The target was a twin-arginine translocation signal domain-containing protein from Halarchaeum, possibly a single domain of it.

Target sequence: MDRRTLLRGAGTVALAALAGCAGTESAESSLLVASEDFHFDDDGALVVTAVVSNVGDARHGATVVFAPEVNGELVERRIEVELGAHETRAVETTYGDVDEADVSSLELSVSLEDVR

Starting binder: QELIDLRAFLLEAHGEAVARLFERYAPKGDPLEVLRAIIDDIEDYVELDRRARDILNFVLQVIQEFQKENRGDKEIRREARELKKRAIRILQRQ

The two are predicted to dock like this:
């Protein structure tokens, strides 16, 4: 699989998502998770980050659901956010009981729920 | 086919100048290099208009999907993470 094929596939998915947002503005079509990532802080604790954007012209809110699966165990956290028109915000949470030295696998997912 | 779809969207949504930028780098075949070029060009803007913000949010989502499809490649993850950091920094600057 070459890198051109992956961009073509990813671009098609993203275009479909943007086309969906071109209609009548709703909360679901205005809030998106622009990025999700993780890192370990100076103490070695797991930090999970999401960047949420409101691409609409109205204020919207949601619950950000962090769902990292660490060594096969899902450890969910939920954070409420409210974003004004065109606002981009970074949200993060620190798992003080998850130490980098003890992590053998990590699968991250971040989603939005109760979008309003 | 998918590169043609992306070009058509950029032309319709963001004008000929942005689509022409994508066309300039797409033939090189490196998706992250294309996304980097877009970020580089927008980074020089004094102010972000709505169109530039929409492009950056789109770019972030494309990088995220590419990262997911290549999660076993450390070099791709590192490069994607750096590009995302730059785009996010630009979005939050204003």
């Amino acid at each position: 699989m070459d890198r051109r094929t992956l961009l073509r596939g990813a671009g098609t998915v993203a275009l479909a998502a943007l086309a969906g947002c071109a209609g009548t503005e709703s909360a679901e079509s205005s809030l998106l998770v622009a990025s999700e990532d993780f890192h370990f802080d100076d103490d070695g604790a797991l930090v999970v980050t999401a960047v949420v954007s409101n691409v609409g012209d109205a204020r919207h809110g949601a619950t950000v659901v962090f769902a990292p699966e660490v060594n096969g165990e899902l450890v969910e956290r939920r954070i409420e956010v409210e974003l004004g028109a065109h606002e981009t915000r970074a949200v993060e949470t620190t798992y003080g009981d998850v130490d980098e030295a003890d992590v053998s696998s990590l699968e991250l997912s971040v989603s939005l729920e109760d979008v309003r | 086919q998918e590169l043609i779809d992306l070009r058509a969207f950029l032309l319709e949504a963001h004008g000929e100048a942005v689509a022409r930028l994508f066309e300039r780098y797409a033939p090189k075949g490196d998706p992250l290099e294309v996304l980097r070029a877009i970020i580089d060009d927008i980074e020089d803007y004094v102010e972000l208009d709505r169109r530039a913000r929409d492009i950056l949010n789109f770019v972030l989502q494309v990088i995220q999907e590419f990262q997911k499809e290549n999660r076993g490649d450390k070099e791709i993850r590192r490069e994607a993470r750096e590009l995302k950091k730059r785009a996010i920094r630009i979005l939050q600057r204003q």

All structures and binding effects described here are computed predictions, not experimental measurements.

## Variant 1

For D to Q at binder position 5, the predicted binding verdict was strongly unfavorable. D5, in helix 1, had no steady target contact, and the variant could not be placed reliably on the target. The contacts did not explain the loss, and the starting design remained the current lead.

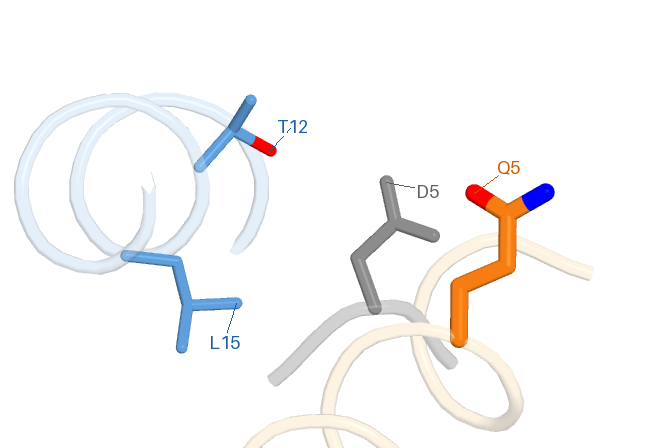
D to Q at position 5, overlaid on the earlier pose near target T12 and L15, with the old side chain gray, the new one orange and target residues blue. In every panel, a dashed line is a polar contact in that particular model; only those that persist from model to model count as bonds in the text.

## Variant 2

The binder bearing N to W at position 57 and E to I at position 69 was predicted to stick far worse than the current lead. Both sites lay in helix 3, where N57 had hydrogen-bonded to target S53 and E69 had no steady partner. No dependable pose emerged. Bulky tryptophan may have fitted the small polar site poorly, but neither swap was isolated. Both were dropped.

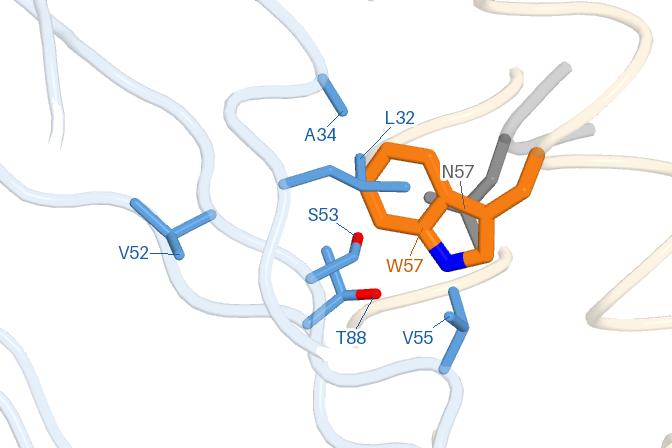
N to W at position 57, overlaid on the earlier pose near target A34, S53 and V55.

## Variant 3

Combining F to L at position 9, L to F at position 32, R to M at position 50 and L to Y at position 91 gave a large predicted loss in binding. Binder F9 had rested against target L15 and L18, and binder L91 (helix 4) against target T88, while binder L32 (helix 2) had no steady contact. R50 (helix 3) had formed a salt bridge with target D57 and a hydrogen bond to target H86, roles that methionine suits poorly. With the pose uncertain, no single swap could be blamed, and none was kept.

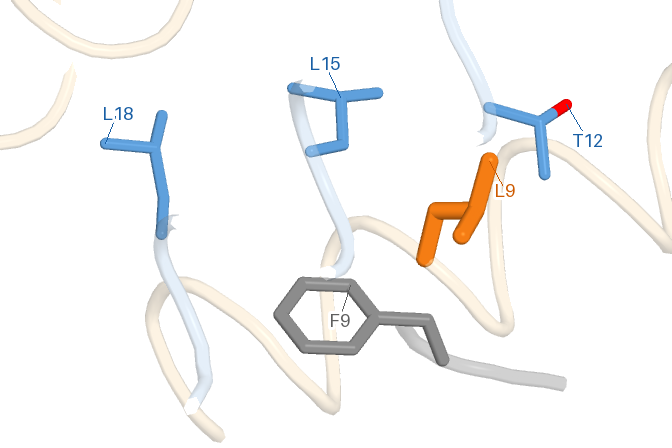
F to L at position 9, near target T12, L15 and L18.

## Variant 4

For A to Q at position 13 with R to N at position 50, the computed binding verdict was favorable. Position 13, in helix 1, had no steady contact before or after. N50 gave up the salt bridge to target D57 but kept the hydrogen bond to target H86 and also packed against it. The pose shifted, and binder R53 lost its packing on H86. A compact amide may have suited the histidine, although the swaps were not separated. This variant became the current lead.

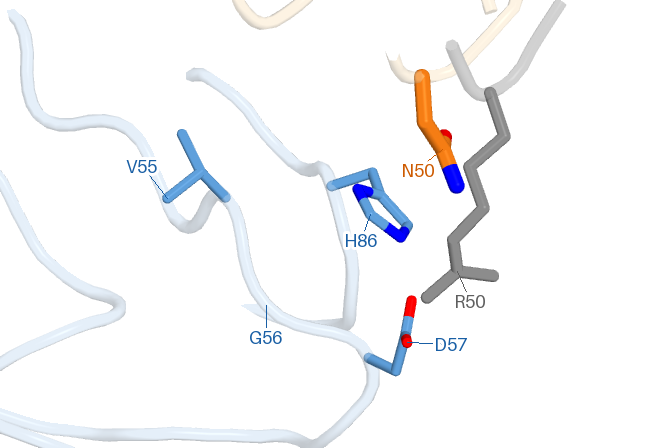
R to N at position 50, near target V55, D57 and H86.

## Variant 5

The binder bearing Q to N at position 64 was predicted to stick far better than the current lead, and replaced it. This helix 3 residue kept its hydrogen bond to the backbone of target E36, while its packing moved from E36 to S35. In the shifted pose, binder Q67 gained a hydrogen bond to target D37, and binder N57 lost its packing on target L32. Shorter by a methylene, asparagine plausibly let the helix sit more snugly against this strand.

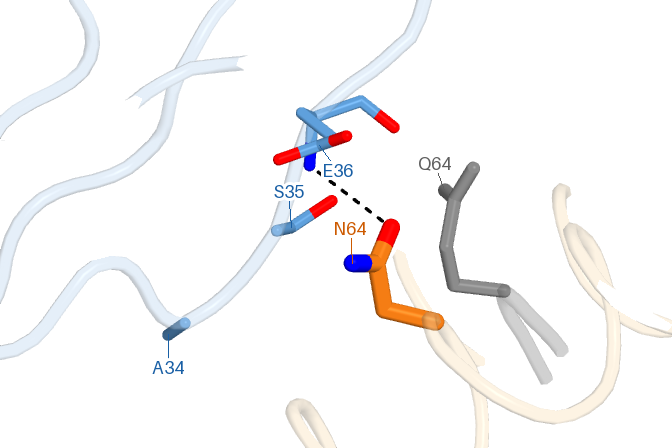
Q to N at position 64, near target A34, S35 and E36.

## Variant 6

With I replacing Q at position 61, predicted binding was at parity with the current lead. Both residues, in helix 3, packed against target L32 and A34. The pose shifted, losing a main-chain hydrogen bond between position 61 and A34, as well as the bond from binder K84 to the target E36 backbone. A better hydrophobic match may have offset these losses. The swap was not kept.

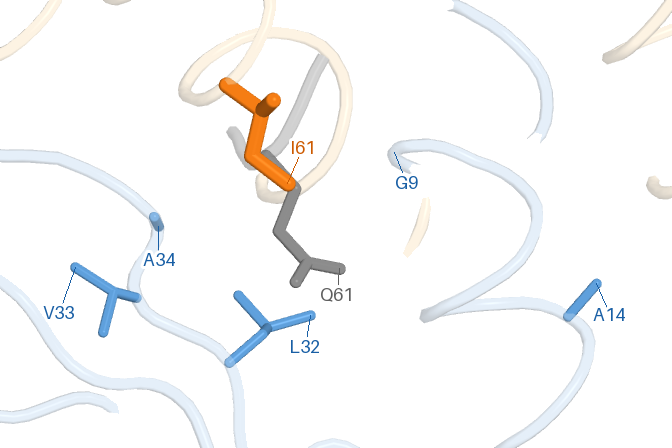
Q to I at position 61, near target L32, V33 and A34.

## Variant 7

For F to I at position 66, E to F at position 69, I to L at position 76 and I to V at position 88, the predicted binding verdict was neutral. In helix 3, position 66 went from packing on target L6 to grazing L7, and position 69 from grazing L6 to packing on A10. In helix 4, L76 newly met target R3, and V88 retained the contact with target V51.

As the pose moved, binder F58 gained packing on target L18, but binder N57 left target V55, and binder R81 lost its packing on target D37 and its hydrogen bond to the F38 backbone. Gains and losses may have cancelled, and the current lead stood.

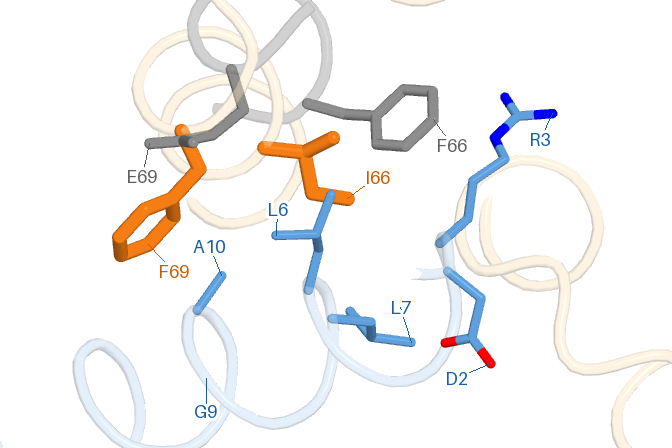
E to F at position 69 and F to I at position 66, near target L6, L7 and A10.

## Variant 8

The binder bearing R to K at position 51 was expected to stick about as well as the current lead. The pose shifted, but the swap preserved the charge at a helix 3 site where neither residue steadily touched the target. It was not adopted.

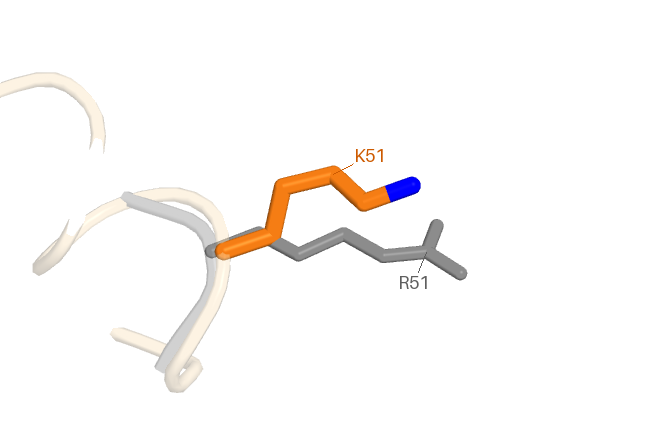
R to K at position 51, with no target residue close enough to draw.

## Variant 9

Swapping Q to E at position 92 gave a large predicted loss in binding. Q92, in helix 4, had packed against target T88 and hydrogen-bonded to its backbone, whereas E92 only brushed target A90 in a shifted pose. Glutamate lacks the amide's hydrogen-bond donor and brings negative charge to an acidic target, either of which could account for the loss. Q92 was retained.

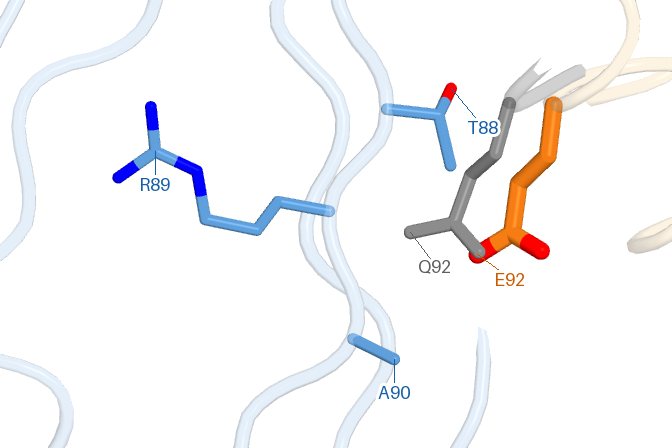
Q to E at position 92, near target T88, R89 and A90.

## Variant 10

For L to K at position 60, N to A at position 64, E to N at position 65 and R to E at position 81, the modelled binding verdict was strongly unfavorable. Binder L60 had packed on target A34, N64 had engaged target S35 and the E36 backbone, and E65 had no steady partner. R81, in helix 4, had packed and formed a salt bridge with target D37 and hydrogen-bonded to the F38 backbone.

The variant had no reliable pose. Charge at a nonpolar contact, removal of the amide and an acid facing D37 were all plausible causes, but none was isolated. All were discarded.

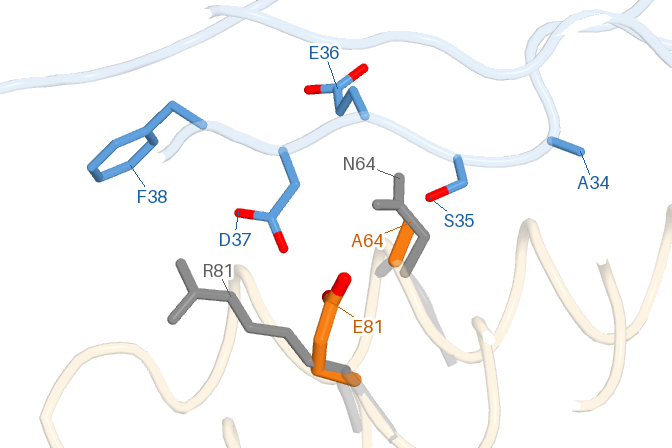
N to A at position 64 and R to E at position 81, overlaid on the earlier pose near target S35, E36 and D37.

## Variant 11

The binder bearing F to L at position 9 alone was predicted to stick about as well as the current lead. F9 had packed against target A14 and L15, while L9 had no steady contact in the shifted pose. That packing therefore appeared dispensable here. The current lead was unchanged.

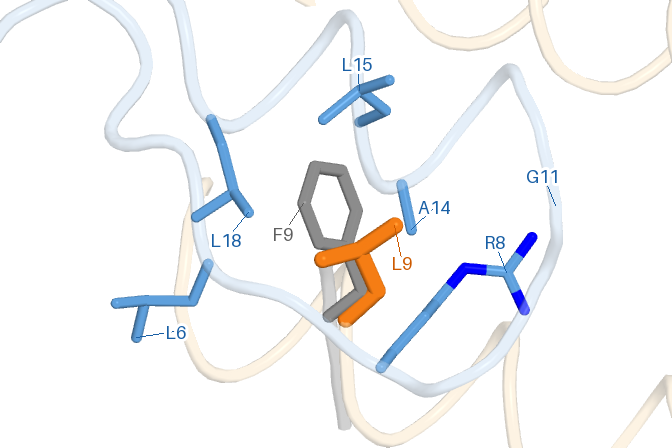
F to L at position 9, near target A14, L15 and L18.

## Variant 12

D to Q at position 5, now made on the current lead, gave parity in predicted binding and was not kept. Neither residue had a steady target contact. The contrast with variant 1 suggested that the swap's effect depended on the rest of the binder.

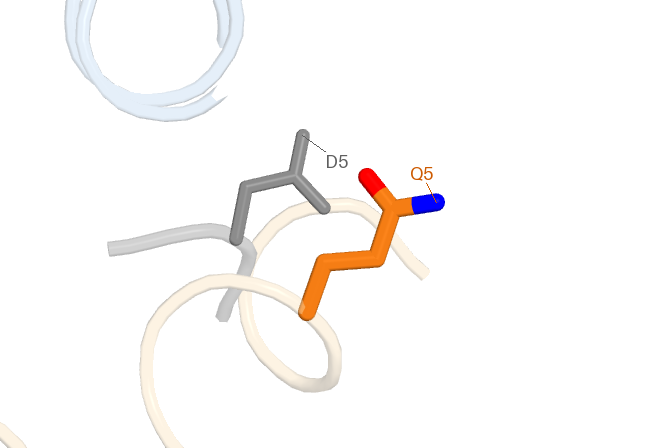
D to Q at position 5, with the old binder overlaid on the new pose and no target residue close enough to draw.

## Variant 13

For F to T at position 9, the computed binding verdict was neutral. The pose shifted, and the small polar threonine replaced none of the packing on target A14 and L15, again suggesting that the aromatic ring contributed little. The current lead stayed in place.

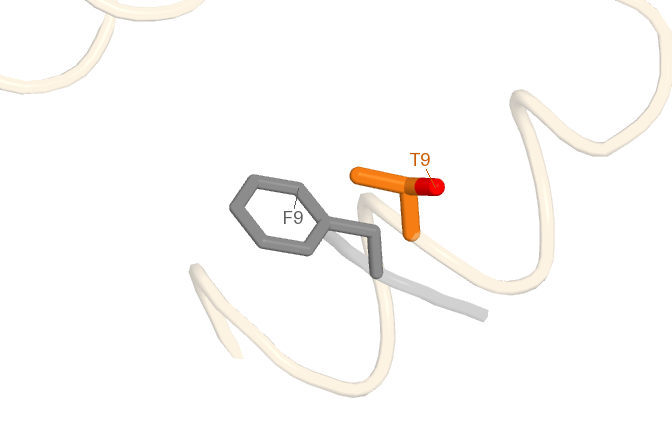
F to T at position 9, with the old binder overlaid on the new pose and no target residue close enough to draw.

## Variant 14

The binder bearing F to L at position 9, F to R at position 22, Q to I at position 61 and I to T at position 88 was predicted to stick better than the current lead, and succeeded it. L9 gave up the packing on target A14 and L15, and position 22, also in helix 1, had no steady contact before or after. I61 still packed on target L32 and A34, without the main-chain bond, and binder T88 retained the contact with target V51.

The pose shifted, removing hydrogen bonds from binder K84 to target S35 and from binder Q92 to the target T88 backbone. The contacts did not explain the gain. The swaps at 9 and 61 had each been neutral alone, pointing to position 22, position 88 or a combined effect.

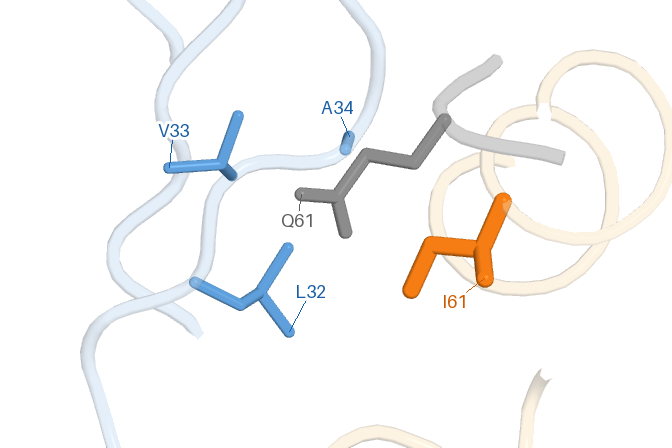
Q to I at position 61, with the old binder overlaid on the new pose near target L32, V33 and A34.

## Variant 15

Pairing D to Q at position 5 with E to A at position 82 left predicted binding level with the current lead. Although the pose shifted, neither the helix 1 site nor the helix 4 site steadily contacted the target before or after. Neither swap was carried forward.

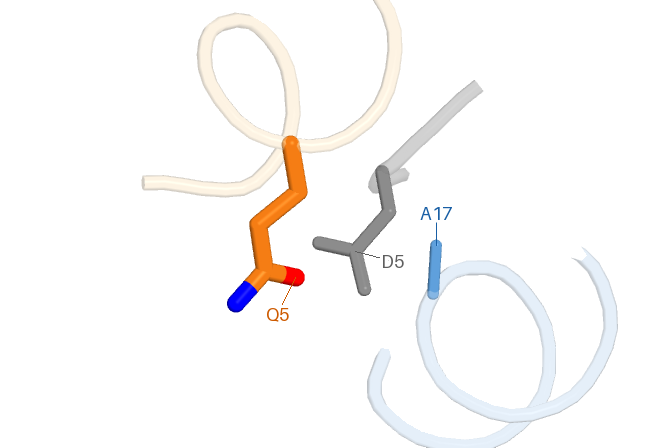
D to Q at position 5, near target A17.

## Variant 16

For L to Y at position 3, the predicted binding verdict was neutral. The binder adopted a different pose, but neither side chain at this helix 1 site had a steady target partner. The swap was not kept.

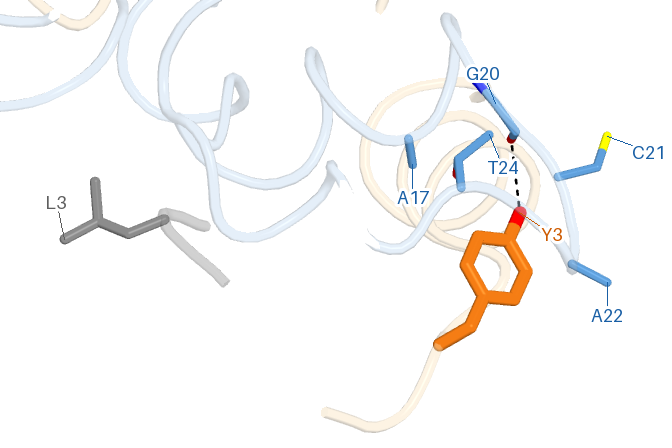
L to Y at position 3, with the old binder overlaid on the new pose near target A17, C21 and T24.

## Overall lead

Variant 14 was the best design, predicted to bind far better than the start and with a confidently modelled interface. Relative to the start, it carried L9, Q13, R22, N50, I61, N64 and T88.

Final binder: QELIDLRALLLEQHGEAVARLRERYAPKGDPLEVLRAIIDDIEDYVELDNRARDILNFVLIVINEFQKENRGDKEIRREARELKKRATRILQRQ

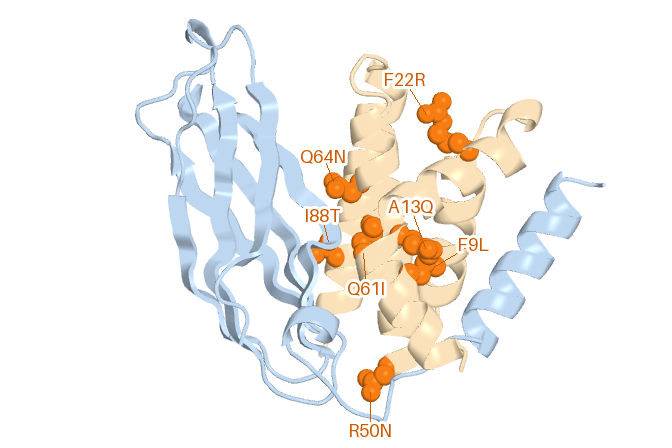
The final complex, with the target pale blue, the binder pale orange and side chains differing from the start as orange spheres.

## What the predictions favored

The predictions favored an interface carried mainly by binder helices 3 and 4 against the target's strands. Amides suited the polar sites, pairing binder N50 with target H86, N57 with S53, Q67 with D37 and Q92 with T88. Single swaps gave the clearest support for a short amide at 64, facing target S35 and the E36 backbone, and for glutamine over glutamate at 92.

Basic residues complemented the target's acids, with binder K68 meeting E36, R71 meeting E107, and R81 and K84 meeting D37. Aliphatic side chains covered other sites: binder L10 and I61 on target L32, L11 on S29, L60 and I61 on A34, and L91 on T88. Binder position 88 met target V51 with any of the β-branched residues I, V or T.

Aromatic packing from binder position 9 onto the target's N-terminal segment appeared unnecessary. The predictions argued against an acid at 92 and, less certainly because those swaps came in groups, against an acid at 81, a bulky ring at 57, a charge at 60 or loss of the amide at 64.